Designing an antibody Fv against a Christensenella stress responsive A/B barrel domain protein

How can an antibody cover exposed hydrophobic side chains when charged ones lie right beside them? This site on the stress responsive A/B barrel domain protein from Christensenella sets valines and a phenylalanine among glutamates and arginines, across helices and loops.

Target sequence: MVRHIILWNIREEIAGVERVRVKEAMKRELEGLRGKIDGLLELEVVTRPLPSCNADVMLKSVFTDAQALADYIVHPEHKRVGQEFVRPVVCNRMCMDYEE

Starting Fv: VH: EVKLHQSGAELVNPGASVKISCKAPGYSPVLPYIEWVKQRPGHGLEWIGEINLNNGETNYNEKFKDKATFTADTSSNTAYMQLSSLTSDDSAVYYCAKIGELYWGQGTTVTVSS VL: DIELTQSPSSMYASLGERVTITCKASQDINEYLNWFQQKPGKSPKTLIYHADKLMDGVPSRFSGSGSGQDYSLIISSLEFEDMGIYYCLQNNQLPFTFGGGTKLELK

All structures and outcomes here come from computer prediction rather than measurement. Binder residues carry HC (heavy chain) or LC (light chain) and are numbered sequentially along each chain; unprefixed residues belong to the target.

1. What happens with HC Leu102→Arg, LC Tyr49→Asn and LC Phe96→Trp? The leucine touches Glu13, the tyrosine Glu12 and Glu13, and the phenylalanine Val17. The variant is predicted to bind much worse than the start. It has no reliable placement, so the cause is unclear.

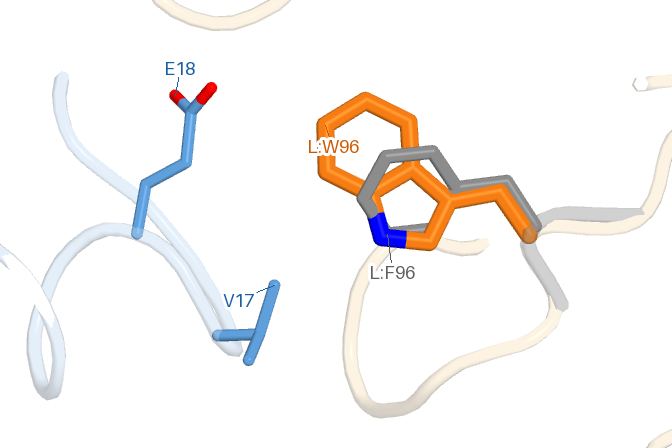
LC Phe96→Trp beside Val17 and Glu18, with the old side chain gray, the new one orange and target residues blue. Here and below, any dashes link polar atoms that lie close in one sampled model; the description keeps to bonds found in a majority of the models.

2. How do HC Glu57→Asn, HC Leu102→Lys and LC Gln93→Ser fare? Only the leucine has a steady partner, Glu13. Predicted binding is about unchanged, and the start remains the running best. The lysine hydrogen-bonds to the Glu13 backbone and LC Asn92 gains a backbone bond with Val17, perhaps offset by HC Val30 and HC Leu31 losing hydrophobic contacts.

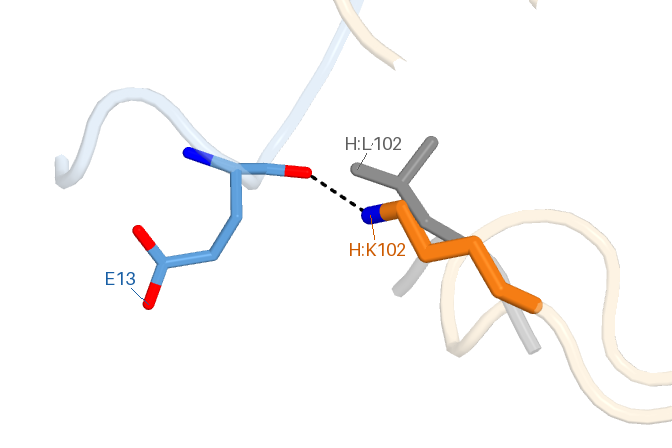
HC Leu102→Lys beside Glu13.

3. What follows from HC Pro29→Tyr, HC Tyr33→Glu and HC Gly100→His? The proline rests on Glu84 and Phe85, the tyrosine meets Arg21, and the glycine grazes Glu13, Ile14 and Glu18. The modelled interface deteriorates sharply, leaving no dependable contacts to interpret.

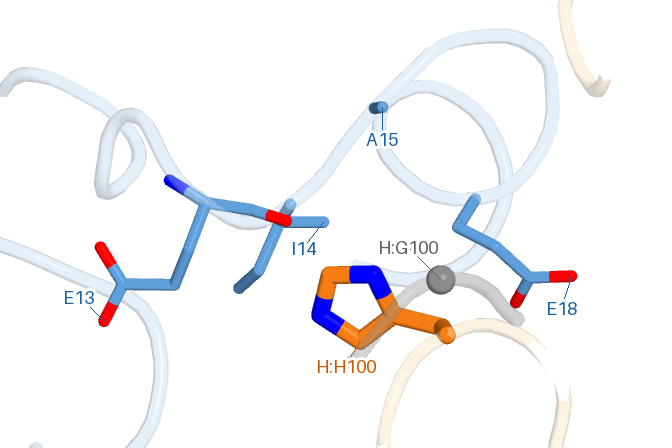
HC Gly100→His with Glu13, Ile14, Ala15 and Glu18.

4. What do HC Tyr27→Arg and HC Asn52→Asp do? The tyrosine brushes Glu84, while the asparagine has no steady partner. The pair is predicted to strengthen binding and enters the running best. Neither new residue touches the target consistently, so contacts do not explain the gain.

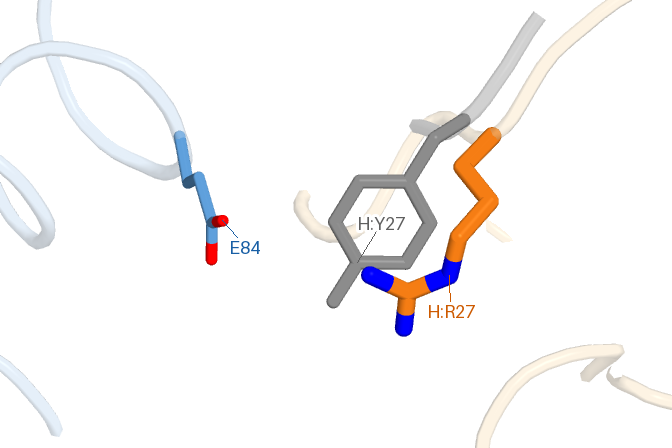
HC Tyr27→Arg with Glu84.

5. What about HC Tyr33→Leu, LC Asn91→Ile and LC Phe96→Met? The tyrosine lies against Arg21, while Val17 meets the phenylalanine and shares a backbone hydrogen bond with the asparagine. This is expected to be a much weaker binder. Its placement is uncertain, though losing two aromatic rings may contribute.

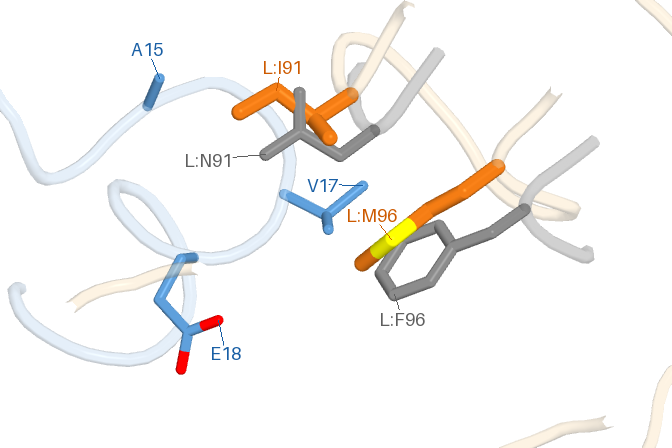
LC Asn91→Ile and LC Phe96→Met with Ala15, Val17 and Glu18.

6. How does the design respond to HC Glu57→Lys and LC Asn92→Ser? The glutamate has no regular partner, and the asparagine skims Gly16 and Val17. The modelled interface holds about level, and neither replacement is kept. The serine still skims Val17, LC Tyr32 leaves Arg19, and the lysine finds no partner, suggesting that HC position 57 is peripheral.

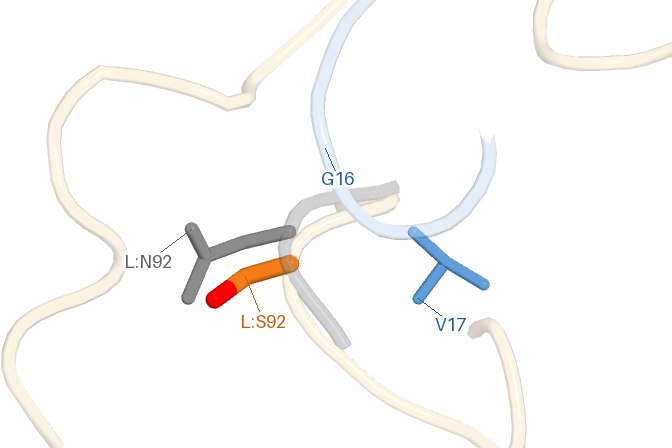
LC Asn92→Ser near Gly16 and Val17.

7. What comes of LC Tyr49→Val, LC Lys53→Ser and LC Leu94→Gln? The tyrosine sits against Glu13; the lysine and leucine lightly touch Glu12 and Arg21, respectively. The set is predicted to weaken binding greatly. No trustworthy arrangement emerges, possibly because the acidic loop loses both a ring and a nearby positive charge.

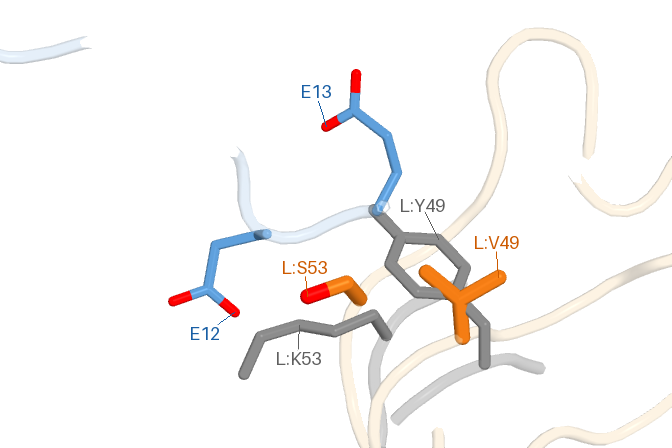
LC Tyr49→Val and LC Lys53→Ser with Glu12 and Glu13.

8. Where do HC Pro29→Arg, HC Tyr33→Phe and HC Glu50→Asp lead? The proline contacts Glu84 and Phe85, while Arg21 touches the tyrosine and forms a salt bridge with the glutamate. The variant is predicted to bind worse. Arg21 keeps both interactions and adds a bridge to HC Glu35, and the new arginine bridges to Glu84. However, that arginine misses Phe85, HC Val30 loses Val22 and HC Leu31 loses Val89, which may outweigh the added charge pairs.

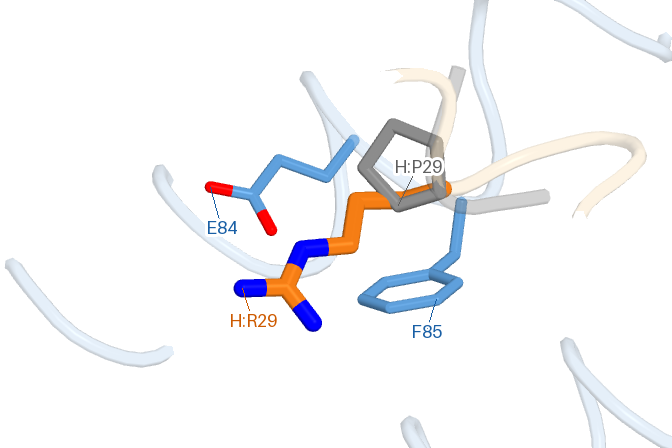
HC Pro29→Arg beside Glu84 and Phe85.

9. What is the effect of HC Pro29→Gly, LC Tyr32→Lys and LC Asn91→Asp? The proline meets Glu84 and Phe85, the tyrosine covers Ala15, Gly16 and Arg19, and the asparagine bonds to Val17 through its backbone. A much weaker binder is expected. Its position is unresolved, but lost packing or new charges could be responsible.

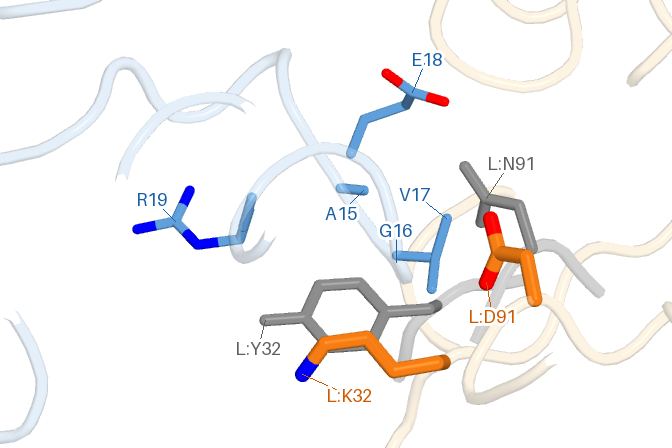
LC Asn91→Asp and LC Tyr32→Lys with Ala15 through Arg19.

10. How do HC Gly100→Val and LC Tyr32→Phe compare? The glycine grazes Glu13 and Glu18, and the tyrosine lies over Ala15, Gly16 and Arg19. The modelled interface deteriorates. Phenylalanine retains the tyrosine's partners and valine presses against Ile14 and Glu18, so crowding or the missing hydroxyl may be the cost.

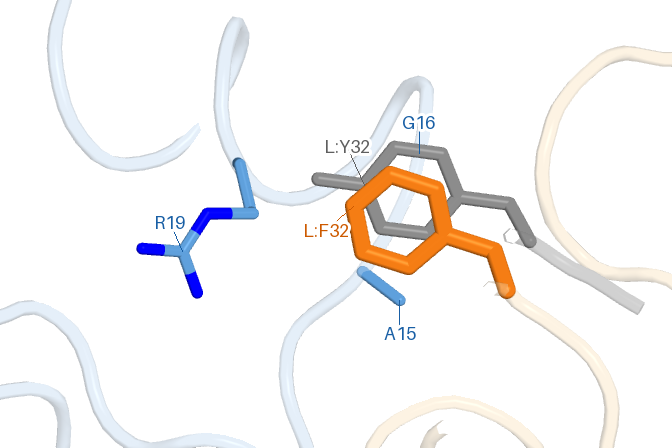
LC Tyr32→Phe with Ala15, Gly16 and Arg19.

11. What results from HC Arg27→Tyr, HC Ile99→Leu and LC Asn92→Gly? Only the asparagine reaches the target, brushing Gly16 and Val17. This design is predicted to bind better and becomes the running best. The restored tyrosine rests on Glu84, HC Gly100 gains a backbone hydrogen bond with Ala15, and HC Glu35 no longer sits near Glu18. The leucine has no steady partner and the new glycine only brushes the target, so any help from them is probably indirect.

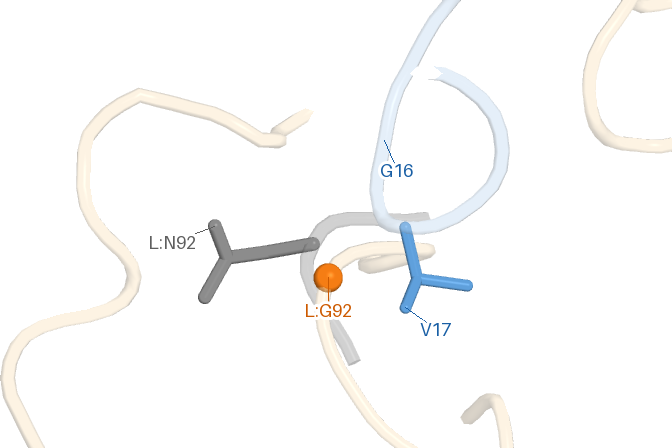
LC Asn92→Gly near Gly16 and Val17.

12. What happens with HC Leu102→Pro, LC Tyr32→Leu and LC Leu94→Ile? In order, the old residues touch Ala15, Gly16 and, faintly, Arg21. The combination is predicted to weaken binding substantially. Proline only grazes Glu13, leucine keeps Gly16, and isoleucine has no steady contact. HC Glu35 again nears Glu18, and repulsion plus lost packing may outweigh new contacts elsewhere with Ile14 and Arg19.

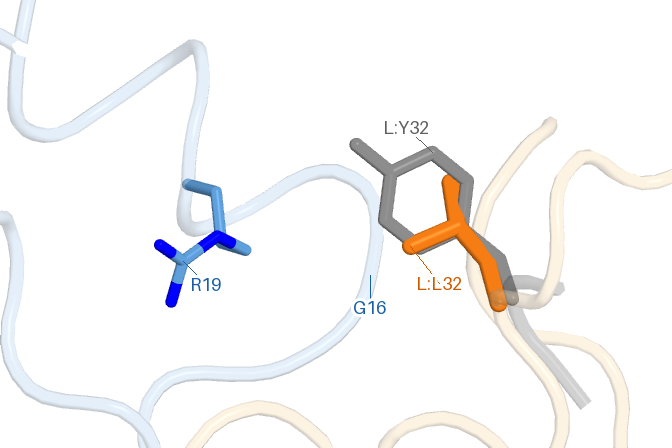
LC Tyr32→Leu with Gly16 and Arg19.

13. What do HC Val30→Thr and LC Gly92→Ser bring? The valine nestles among Val22, Phe85, Pro88 and Val89, and the glycine skims Gly16 and Val17. The modelled interface deteriorates greatly. Serine keeps those light contacts, but threonine retains only Phe85 and Val89, and HC Leu31 loses Val89. A hydroxyl probably suits this hydrophobic patch poorly, though the serine may share the blame.

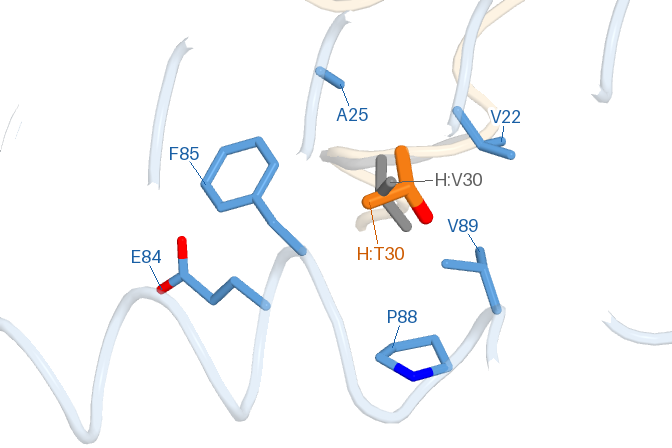
HC Val30→Thr with Val22, Phe85, Pro88 and Val89.

14. How do HC Tyr27→Leu, HC Leu31→Lys and HC Tyr33→Met fare? The tyrosines touch Glu84 and Arg21, respectively, and the leucine meets Glu18, Val22 and Val89. The variant is predicted to bind far worse. Methionine keeps Arg21, but the new leucine misses Glu84 and lysine holds only Val89. Placing a charge against the valines is plausibly costly.

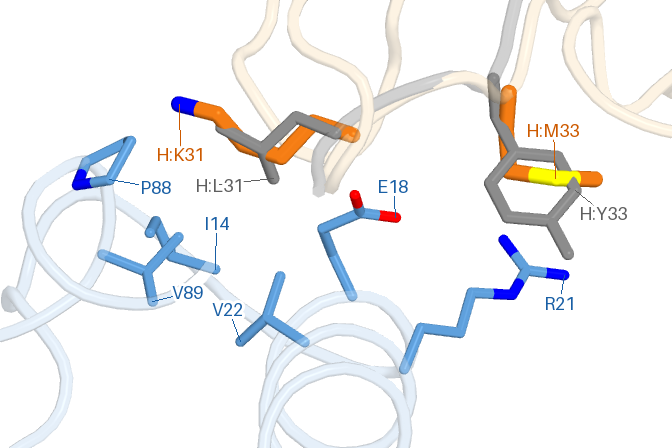
HC Leu31→Lys and HC Tyr33→Met with Glu18, Arg21, Val22 and Val89.

15. What about HC Tyr27→Asn, HC Gly100→Tyr and LC Asn91→Val? The old tyrosine contacts Glu84, while the glycine and asparagine make backbone hydrogen bonds with Ala15 and Val17, respectively. This is expected to be a far weaker binder. It cannot be placed reliably, but bulk at HC position 100 may obstruct the approach, consistent with rounds 3 and 10.

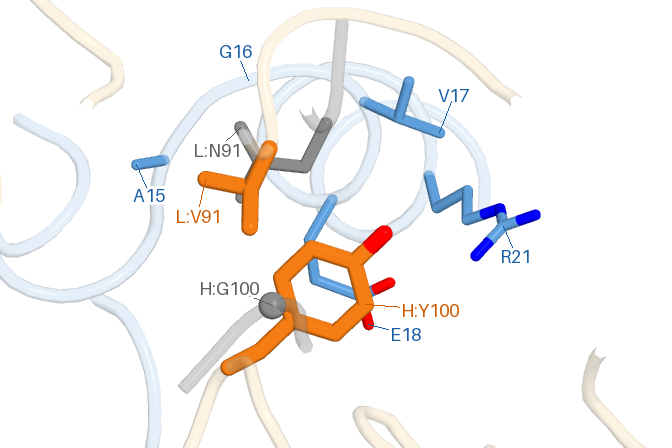
HC Gly100→Tyr and LC Asn91→Val with Ala15 through Glu18 and Arg21.

16. What follows from HC Glu101→Pro, LC Gln93→Ser and LC Phe96→Tyr? The glutamate lies near the like-charged Glu18, the glutamine has no steady partner, and the phenylalanine touches Val17. The modelled interface improves, and all three join the running best. Tyrosine keeps Val17, serine brushes it, and proline makes no lasting contact. Removing a repulsive charge may help, although HC Glu35 and HC Glu50 now approach Glu18 and the Ala15 backbone bond is lost.

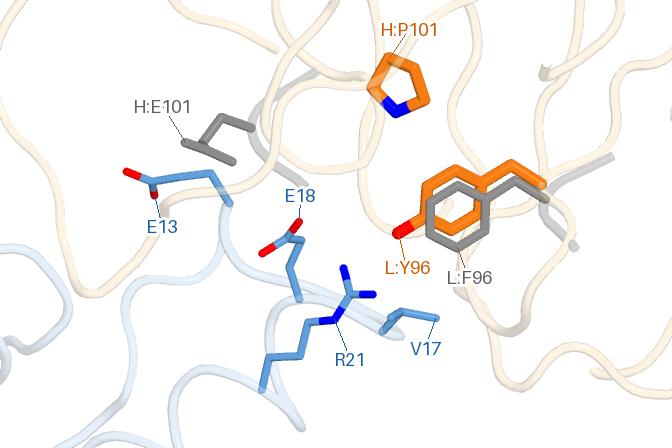
LC Phe96→Tyr and HC Glu101→Pro with Glu13, Val17, Glu18 and Arg21.

17. Where do HC Leu31→Tyr, HC Asp52→Asn and LC Tyr96→Phe lead? The leucine contacts Ile14, Val22 and Val89, the aspartate nothing steadily, and the tyrosine Val17. The set is predicted to weaken binding sharply, and no credible complex forms. Tyrosine may be too large for the leucine's place, but the two reversions could also matter.

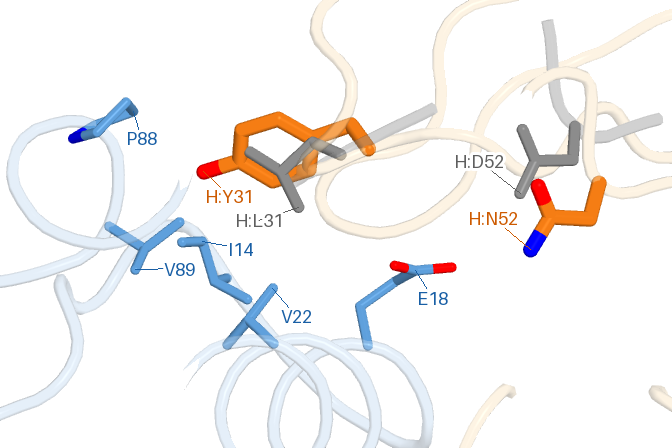
HC Leu31→Tyr and HC Asp52→Asn with Ile14, Glu18, Val22, Pro88 and Val89.

18. What comes of HC Val30→Trp and HC Glu50→Gln? The valine touches Val22, Glu84, Phe85, Pro88 and Val89; the glutamate bridges to Arg21 near Glu18. The variant is predicted to bind much worse. Its placement is uncertain, but overfilling the patch and losing the salt bridge are both plausible causes.

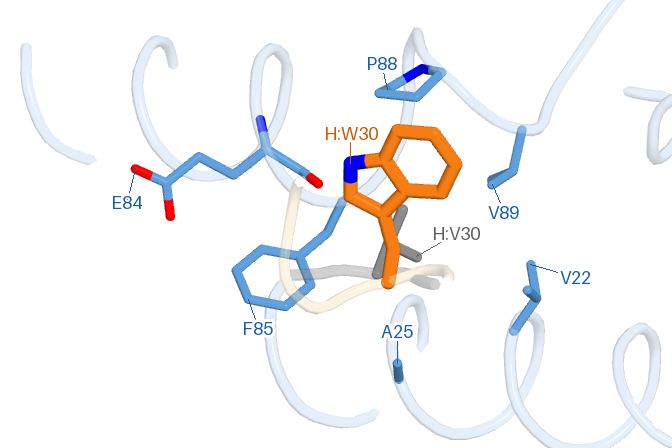
HC Val30→Trp with Val22, Glu84, Phe85, Pro88 and Val89.

The best design comes from round 16, is confidently modelled, and is expected to be a much stronger binder than the start. It carries HC Asn52→Asp, HC Ile99→Leu, HC Glu101→Pro, LC Asn92→Gly, LC Gln93→Ser and LC Phe96→Tyr.

Final Fv: VH: EVKLHQSGAELVNPGASVKISCKAPGYSPVLPYIEWVKQRPGHGLEWIGEIDLNNGETNYNEKFKDKATFTADTSSNTAYMQLSSLTSDDSAVYYCAKLGPLYWGQGTTVTVSS VL: DIELTQSPSSMYASLGERVTITCKASQDINEYLNWFQQKPGKSPKTLIYHADKLMDGVPSRFSGSGSGQDYSLIISSLEFEDMGIYYCLQNGSLPYTFGGGTKLELK

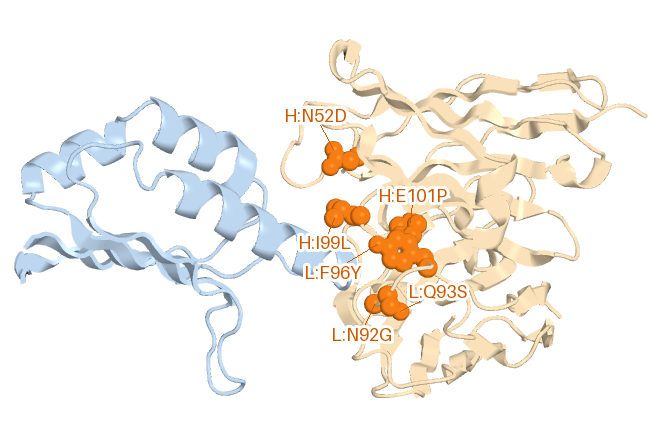
The final complex, with the target pale blue, the binder pale orange and side chains that differ from the start as orange spheres.

What does this target want from a binder? Since replacements come in groups, individual preferences are inferences. The predictions favor compact nonpolar residues, HC Pro29, HC Val30 and HC Leu31, over the patch formed by Val22, Phe85, Pro88 and Val89. They favor HC Tyr33 and acidic HC Glu50 at Arg21, with HC Leu99 against Ile14 and Glu18. Aromatic rings suit the neighboring stretch: LC Tyr49 at Glu12 and Glu13, LC Tyr32 at Ala15 and Gly16, and LC Tyr96 at Val17, whose backbone bonds to LC Asn91.

The predictions also lean toward glycine at HC position 100 and an uncharged residue at HC position 101. They disfavor polar or bulky side chains on the hydrophobic patch, and salt bridges gained at the expense of packing there.